Researcher: The target is the dinitrogenase iron-molybdenum cofactor biosynthesis protein: MKIGIPTMGDSGLDEQVSHHFGRAPTFTIVNADTDELRIVPNTSEHQGGSGKPPELMAENDVDIMLCSNLGPRAIKMFEDIGIEVYTGADGTVEETLESWRSGELSEATDRDACRQHRHG

The starting nanobody, numbered sequentially along its chain, is: EVQLVESGGGVVQPGGSLRLSCVASRITGGMGSMAWYRQTPGNQRDWLATILVRGPTDYADSVKGRFTVSRDNAKNTVYLQMNSLRPEDTALYYCRDERYNYWGQGTLVTVSS

Predicted complex (target, then binder):
């Protein structure tokens, strides 16, 4: 499993989660099977940038994103390419991973963005 | 509302196996990512395993290679196959649906020597 986190720089597990998904300077990608980290620059902020952050995460084989918050359009873009999104990430990368595993983060869906869910 | 019901707990000797089930009822749109936890007296809830909607899994180091999480989306069920059980695996086992943030009531596993 590969986990993508918007981050403020290249400090790995000690790096701060970015609260601005689209403007994060980097993404930290954690391979949960090997514990390896990869730091990916967010080139979508540059005029010469080639892709949107969801496409960048898919190119790096990301399975889930752990984000502080995310708008409904971004949630839908990730889900359309098969990347699940969790919200409520805060603090460091390490703290965010612990929060996700401990059950403190919730998976978002594009239906949350539509305001209305049909229940049984 | 969604309800999660764990089952399959019981008493087993060290080295034995159990298969836990977690069935979701009244779920619309299918289960989200699902996770298993366990809790011993003293209120520690330890994460064990996660399975994503699309199939990728993650395991705590303490159970990797011994426990296997799987899902059957048609039955709204997630499973935990527990092999090579040890006395320290004795706990109350919970499932959680991470999309809707629901928890089950738990099923007790006792590994007695």

Modeller: All structures and outcomes here are computed predictions, and none is confirmed by experiment.

Researcher: What does N101E do in the binder's CDR3?

Modeller: The modelled interface deteriorates. Neither the amide nor the longer acid yields a reliable pose, so contacts cannot explain why. The starting design remains the template, the best so far, on which each step builds.

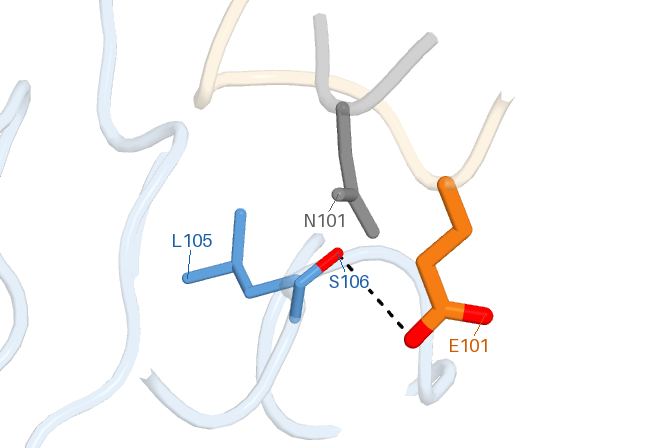
N101E near target Leu105 and Ser106, with the old binder laid onto the new pose; old side chains are gray, new ones orange and target residues blue. These views use one predicted model apiece and draw its polar contacts as dashes; the text follows the consensus of the predictions, so the two can differ.

Researcher: And S33A, in CDR1?

Modeller: The modelled interface deteriorates here too. Alanine removes a hydroxyl, but with placement uncertain before and after, no particular bond can be blamed.

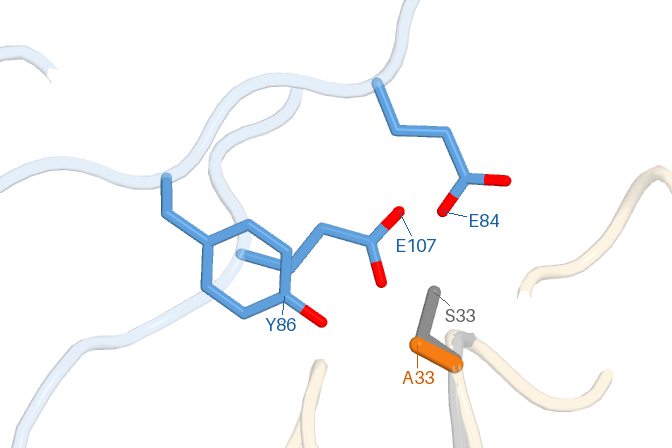
S33A with target Glu84, Tyr86 and Glu107.

Researcher: What about P56V in CDR2?

Modeller: The modelled interface improves, and this becomes the template. A defined pose emerges, with the binder's Val56 resting against target Met1 and Asp63. Valine may fit that spot better, or losing proline's ring may let the loop settle.

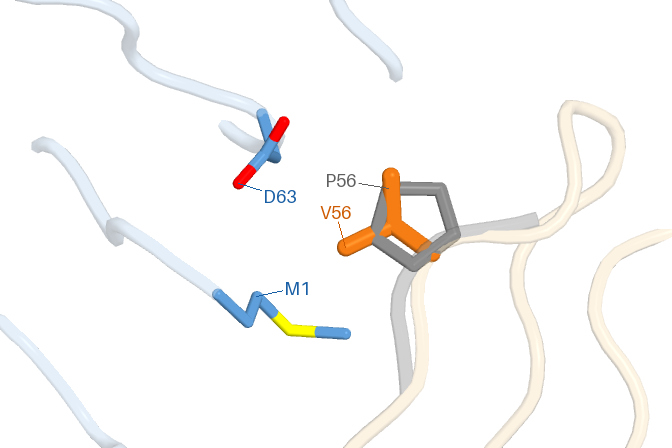
P56V with target Met1 and Asp63.

Researcher: How does L52G fare in the same loop?

Modeller: The modelled interface deteriorates sharply. The binder's Leu52 lies against target Met1, Asp63 and Ile64, and with glycine the pose becomes unreliable. That largely greasy patch probably needs a hydrophobic side chain to cover it.

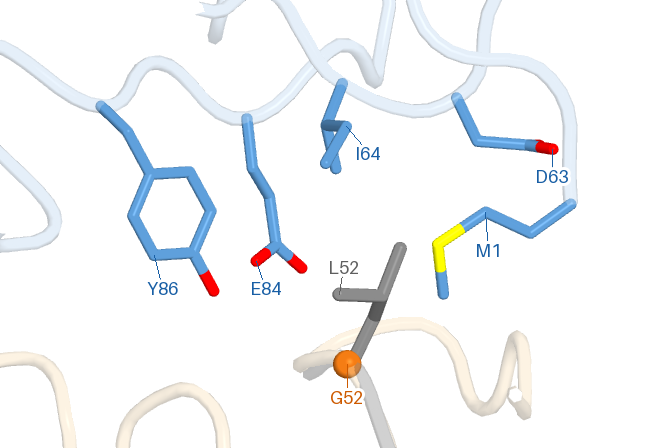
L52G laid onto the earlier pose, with target Met1, Asp63 and Ile64.

Researcher: Suppose S33D in CDR1 comes with R99Y in CDR3.

Modeller: The modelled interface deteriorates badly, leaving no trustworthy pose. In the template, Ser33 hydrogen-bonds to target Glu84 and Glu107, while Arg99 forms a salt bridge with Glu107 and touches Thr109. Adding an acid and removing a base both plausibly suit this negative surface poorly, though their effects cannot be separated.

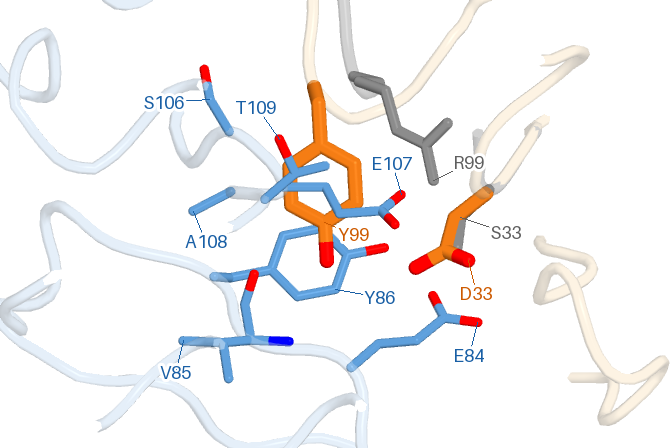
S33D and R99Y laid onto the earlier pose, with target Glu84, Glu107 and Thr109.

Researcher: What happens with L52R?

Modeller: Again the modelled interface deteriorates severely, and the pose is lost. Arginine might seem a partner for target Asp63, but leucine also covers Met1 and Ile64. Since both glycine and arginine fall short, a compact hydrophobic fit seems to matter.

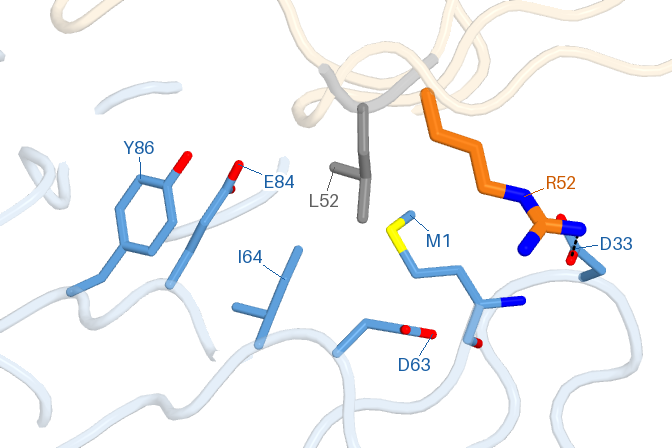
L52R with target Met1, Asp63 and Ile64.

Researcher: And E98S, in CDR3?

Modeller: The modelled interface improves, so Ser98 joins the template. Like glutamate, it hydrogen-bonds to and leans on target Tyr86, though a backbone bond to Glu107 drops out here. The binder's Thr50 gains contact with target Trp100, while its Arg99 leaves Thr109. Shedding a negative charge near Glu107 may be the benefit.

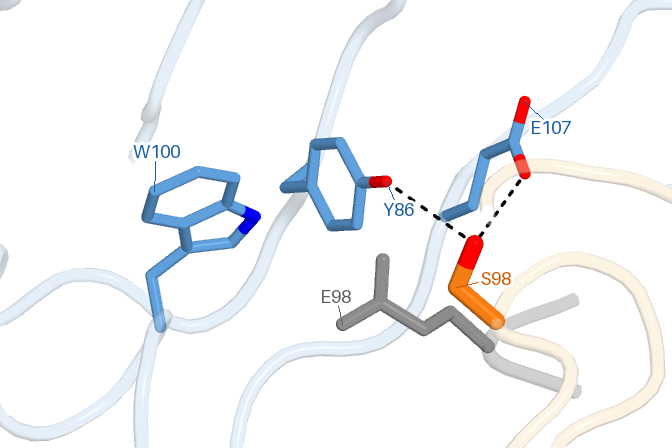
E98S with target Tyr86, Trp100 and Glu107.

Researcher: What comes of G29S, L52K and R99N together?

Modeller: The modelled interface deteriorates greatly, with no dependable placement left. The binder's Gly29 and Arg99 only graze the target, whereas its Leu52 nestles against target Met1, Asp63, Ile64 and Glu84. Earlier results make the lysine the main suspect, but it is not isolated.

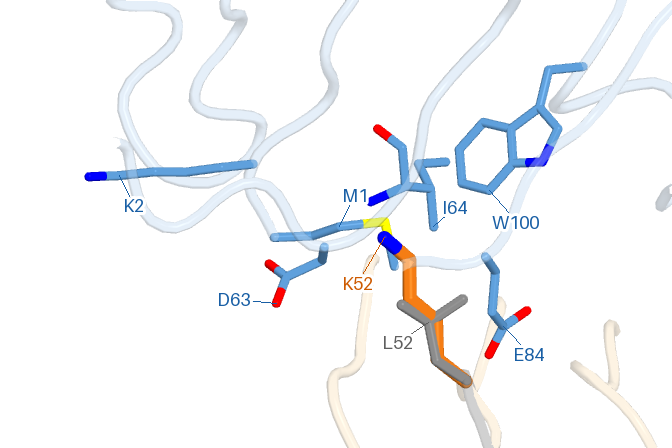
L52K laid onto the earlier pose, with target Met1, Asp63, Ile64 and Glu84.

Researcher: How about M31I, V53R and N101D, across all the CDRs?

Modeller: The modelled interface improves, and the template takes all three. The binder's Arg53 keeps valine's backbone hydrogen bond to target Glu84 and adds salt bridges to Glu79, Glu84 and Glu107. Neither Ile31 nor Asp101 holds a lasting contact, and Leu52 slips off target Asp63. Charge pairing is the likeliest explanation, though this step alone cannot show it.

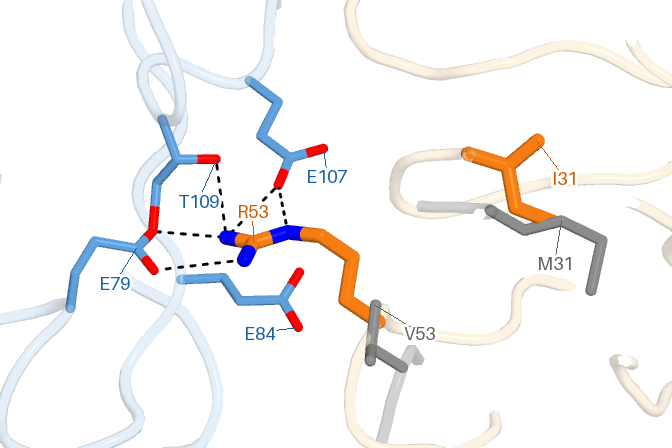
V53R and M31I with target Glu79, Glu84 and Glu107.

Researcher: What if R53V and D101N reverse two of those?

Modeller: The modelled interface deteriorates. The binder's Val53 retains only the backbone bond to target Glu84, and its Asn101 merely brushes target Ser106.

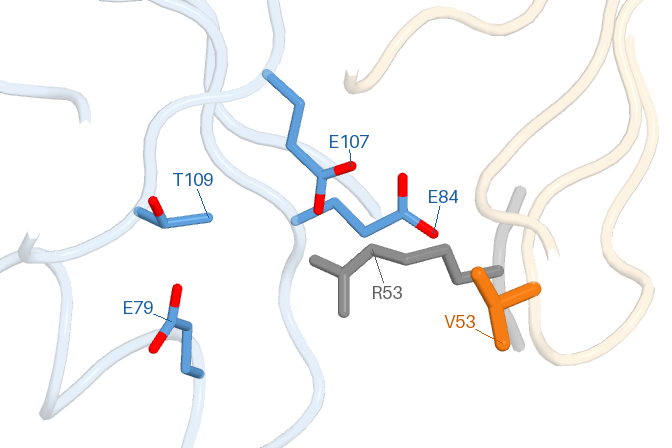
R53V with target Glu79, Glu84 and Glu107.

Researcher: And R53V alone?

Modeller: The modelled interface still deteriorates, which isolates the arginine's contribution. The backbone bond survives while the salt bridges vanish, suggesting that the target's glutamate cluster rewards a long, positive side chain. Arg53 stays.

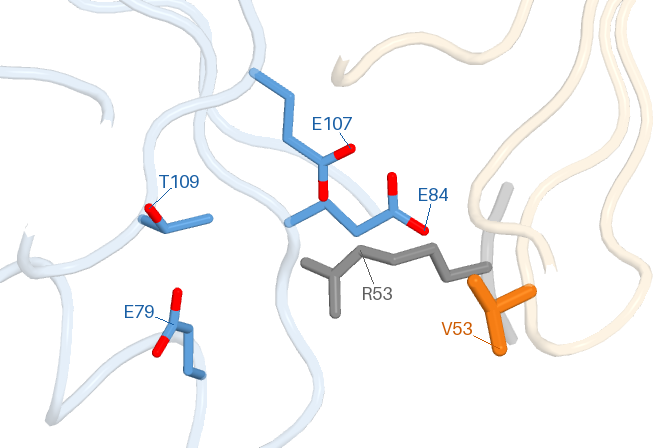
R53V alone, with target Glu79, Glu84 and Glu107.

Researcher: What do G32S, V56T and R96Y do?

Modeller: The modelled interface deteriorates markedly, and the pose shifts. Thr56 lacks valine's contacts with target Met1 and Asp63, and Tyr96 lacks arginine's hydrogen bond to the target's Gly103 backbone. The binder's Ser98 also loses its packing with target Tyr86 and the bonds it now makes to Glu107. Position 32 stays off the target. Any of the mutations could contribute.

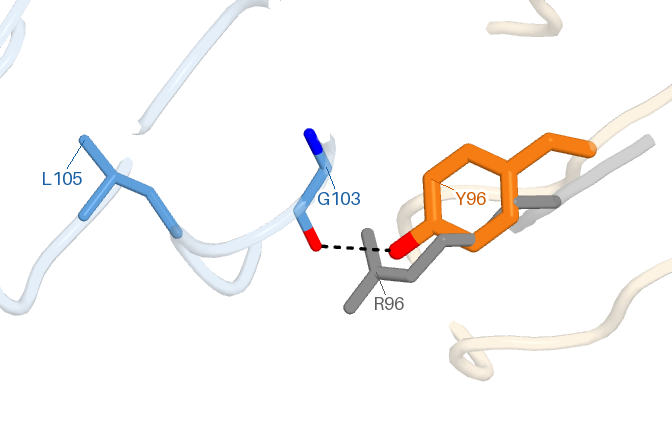
R96Y with target Gly103 and Leu105.

Researcher: What about R53K, R54Y and V56N, all in CDR2?

Modeller: The modelled interface deteriorates steeply, and no convincing pose remains. The template's Arg53 pairs with the glutamates, Arg54 sits against target Gly82, and Val56 against Met1 and Asp63. Lysine preserves one charge, but the loop loses another and a hydrophobic contact, so the blame cannot be assigned.

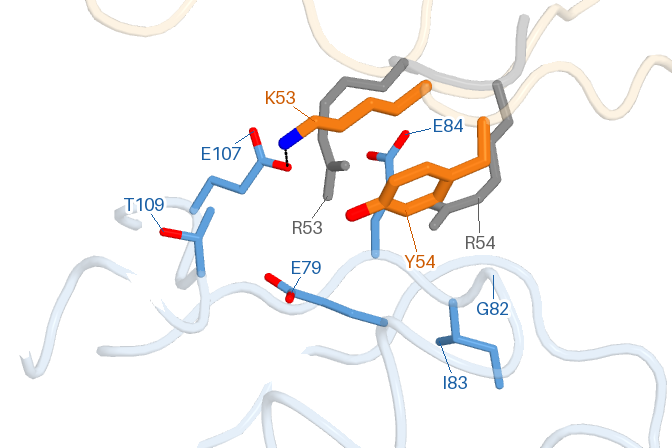
R53K and R54Y with target Glu79, Gly82, Glu84 and Glu107.

Researcher: And T28I in CDR1 with R54K in CDR2?

Modeller: The modelled interface improves, and both mutations enter the template. Where the binder's Arg54 touches target Gly82, Lys54 lies against Asp63 and forms a salt bridge with it. Position 28 has no persistent contact either way, so the lysine is the likelier cause.

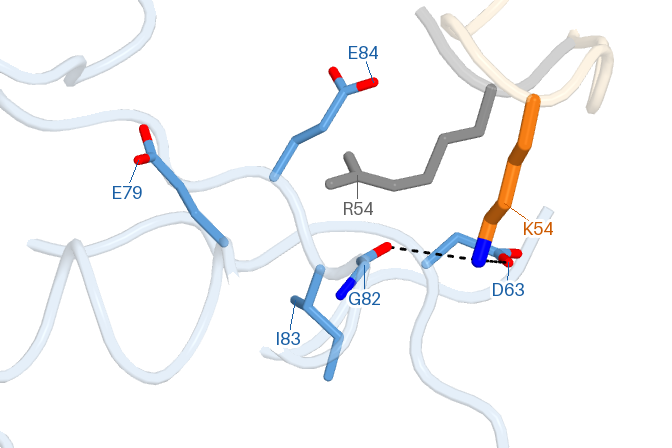
R54K with target Asp63 and Gly82.

Researcher: How do S33G, S98M and Y100V fare?

Modeller: The modelled interface deteriorates. Gly33 trades serine's hydrogen bond to target Glu84 for a backbone bond to Glu107. Met98 keeps the Tyr86 packing and backbone pairing with Glu107, but loses serine's other hydrogen bonds to both. The binder's position 100 stays clear. Its Arg53 and Lys54 gain contacts at target Glu79 and Glu84, which apparently fail to compensate for the missing hydroxyls.

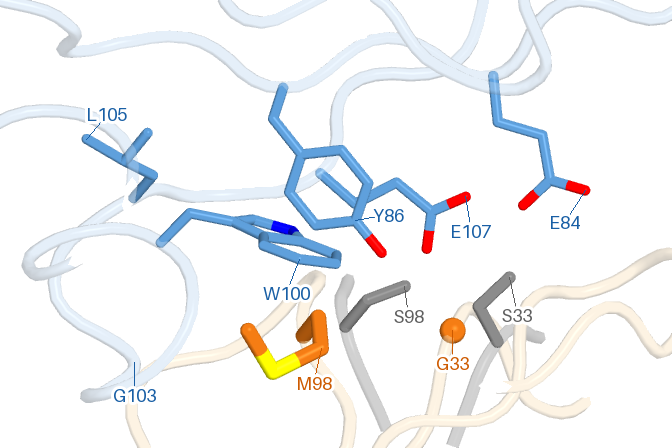
S98M and S33G with target Glu84, Tyr86 and Glu107.

Researcher: What does reverting with I28T show?

Modeller: The modelled interface is essentially unchanged, although Thr28 now touches target Arg111. That points to R54K as the source of the earlier gain. The template keeps Ile28.

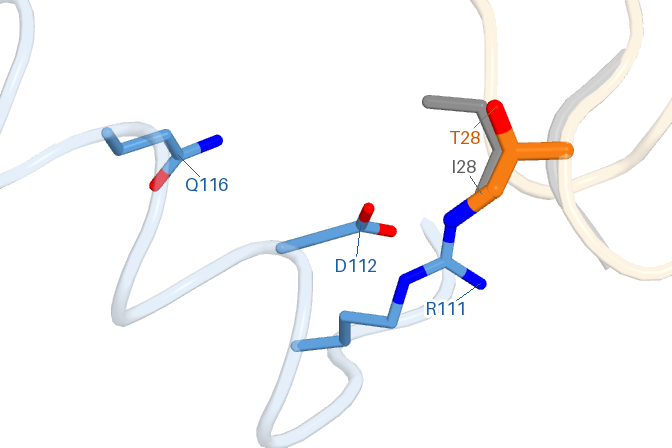
I28T with target Arg111, Asp112 and Gln116.

Researcher: What happens with I27V, R53Q and V56I?

Modeller: The modelled interface deteriorates heavily. The binder's Gln53 keeps the backbone bond to target Glu84, but offers a neutral hydrogen bond to Glu107 in place of salt bridges. Ile56 still meets target Met1 and Asp63, and position 27 stays away. The lost charge fits the R53V result, though the other mutations may add to the drop.

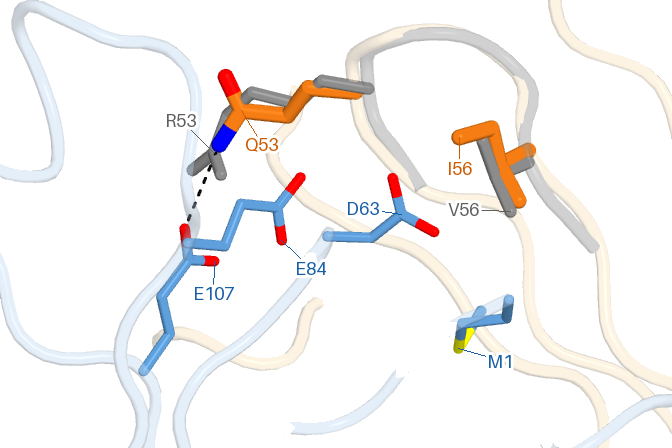
R53Q and V56I with target Met1, Asp63, Glu84 and Glu107.

Researcher: And I27L, V56F and D101L?

Modeller: The modelled interface deteriorates by a wide margin. Phe56 still contacts target Met1 and Asp63, Leu101 reaches target Ser106, and Leu27 makes no stable contact. However, the binder's Leu52 loses its packing with target Glu84, and its Lys54 with Asp63. The bulky ring may displace its neighbours, but it is not tested alone.

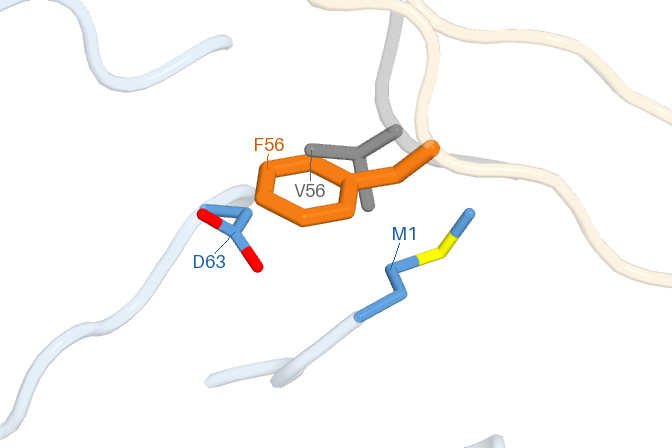
V56F with target Met1 and Asp63.

Researcher: Which design is best overall?

Modeller: The template carrying T28I, M31I, V53R, R54K, P56V, E98S and N101D. Its predicted interface is confident and far better than the start's: EVQLVESGGGVVQPGGSLRLSCVASRIIGGIGSMAWYRQTPGNQRDWLATILRKGVTDYADSVKGRFTVSRDNAKNTVYLQMNSLRPEDTALYYCRDSRYDYWGQGTLVTVSS

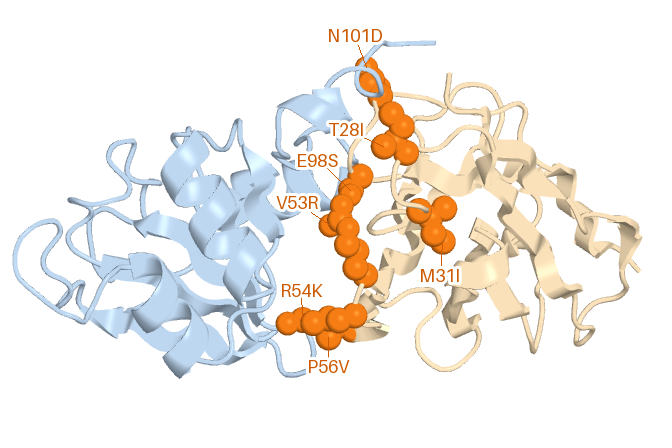
The final complex, target pale blue and binder pale orange, with side chains that differ from the start as orange spheres.

Researcher: What does this target want from a binder?

Modeller: The predictions favor a CDR2 that combines hydrophobic fit with positive charge. Leu52 covers target Met1 and Ile64, with compact Val56 alongside at Met1 and Asp63. Arg53 pairs with target Glu84 and Glu107, and Lys54 with Asp63. Small hydroxyl side chains also seem to suit: Ser33 bonds to target Glu84, and Ser98 to Tyr86 and Glu107, where Arg99 also rests.

Around the target's helix, the binder's Tyr37 and Arg96 bond to the target backbone, Trp47 and Asp58 engage Arg101, and Thr50 meets Trp100, though none of these is tested singly.

The predictions argue against glycine or a positive charge at binder position 52, a neutral residue at 53, proline at 56 and glutamate at 98. More tentatively, since the evidence comes from combined mutations, they disfavor polar or larger side chains at 56, an acid at 33, and giving up Arg96 or Arg99.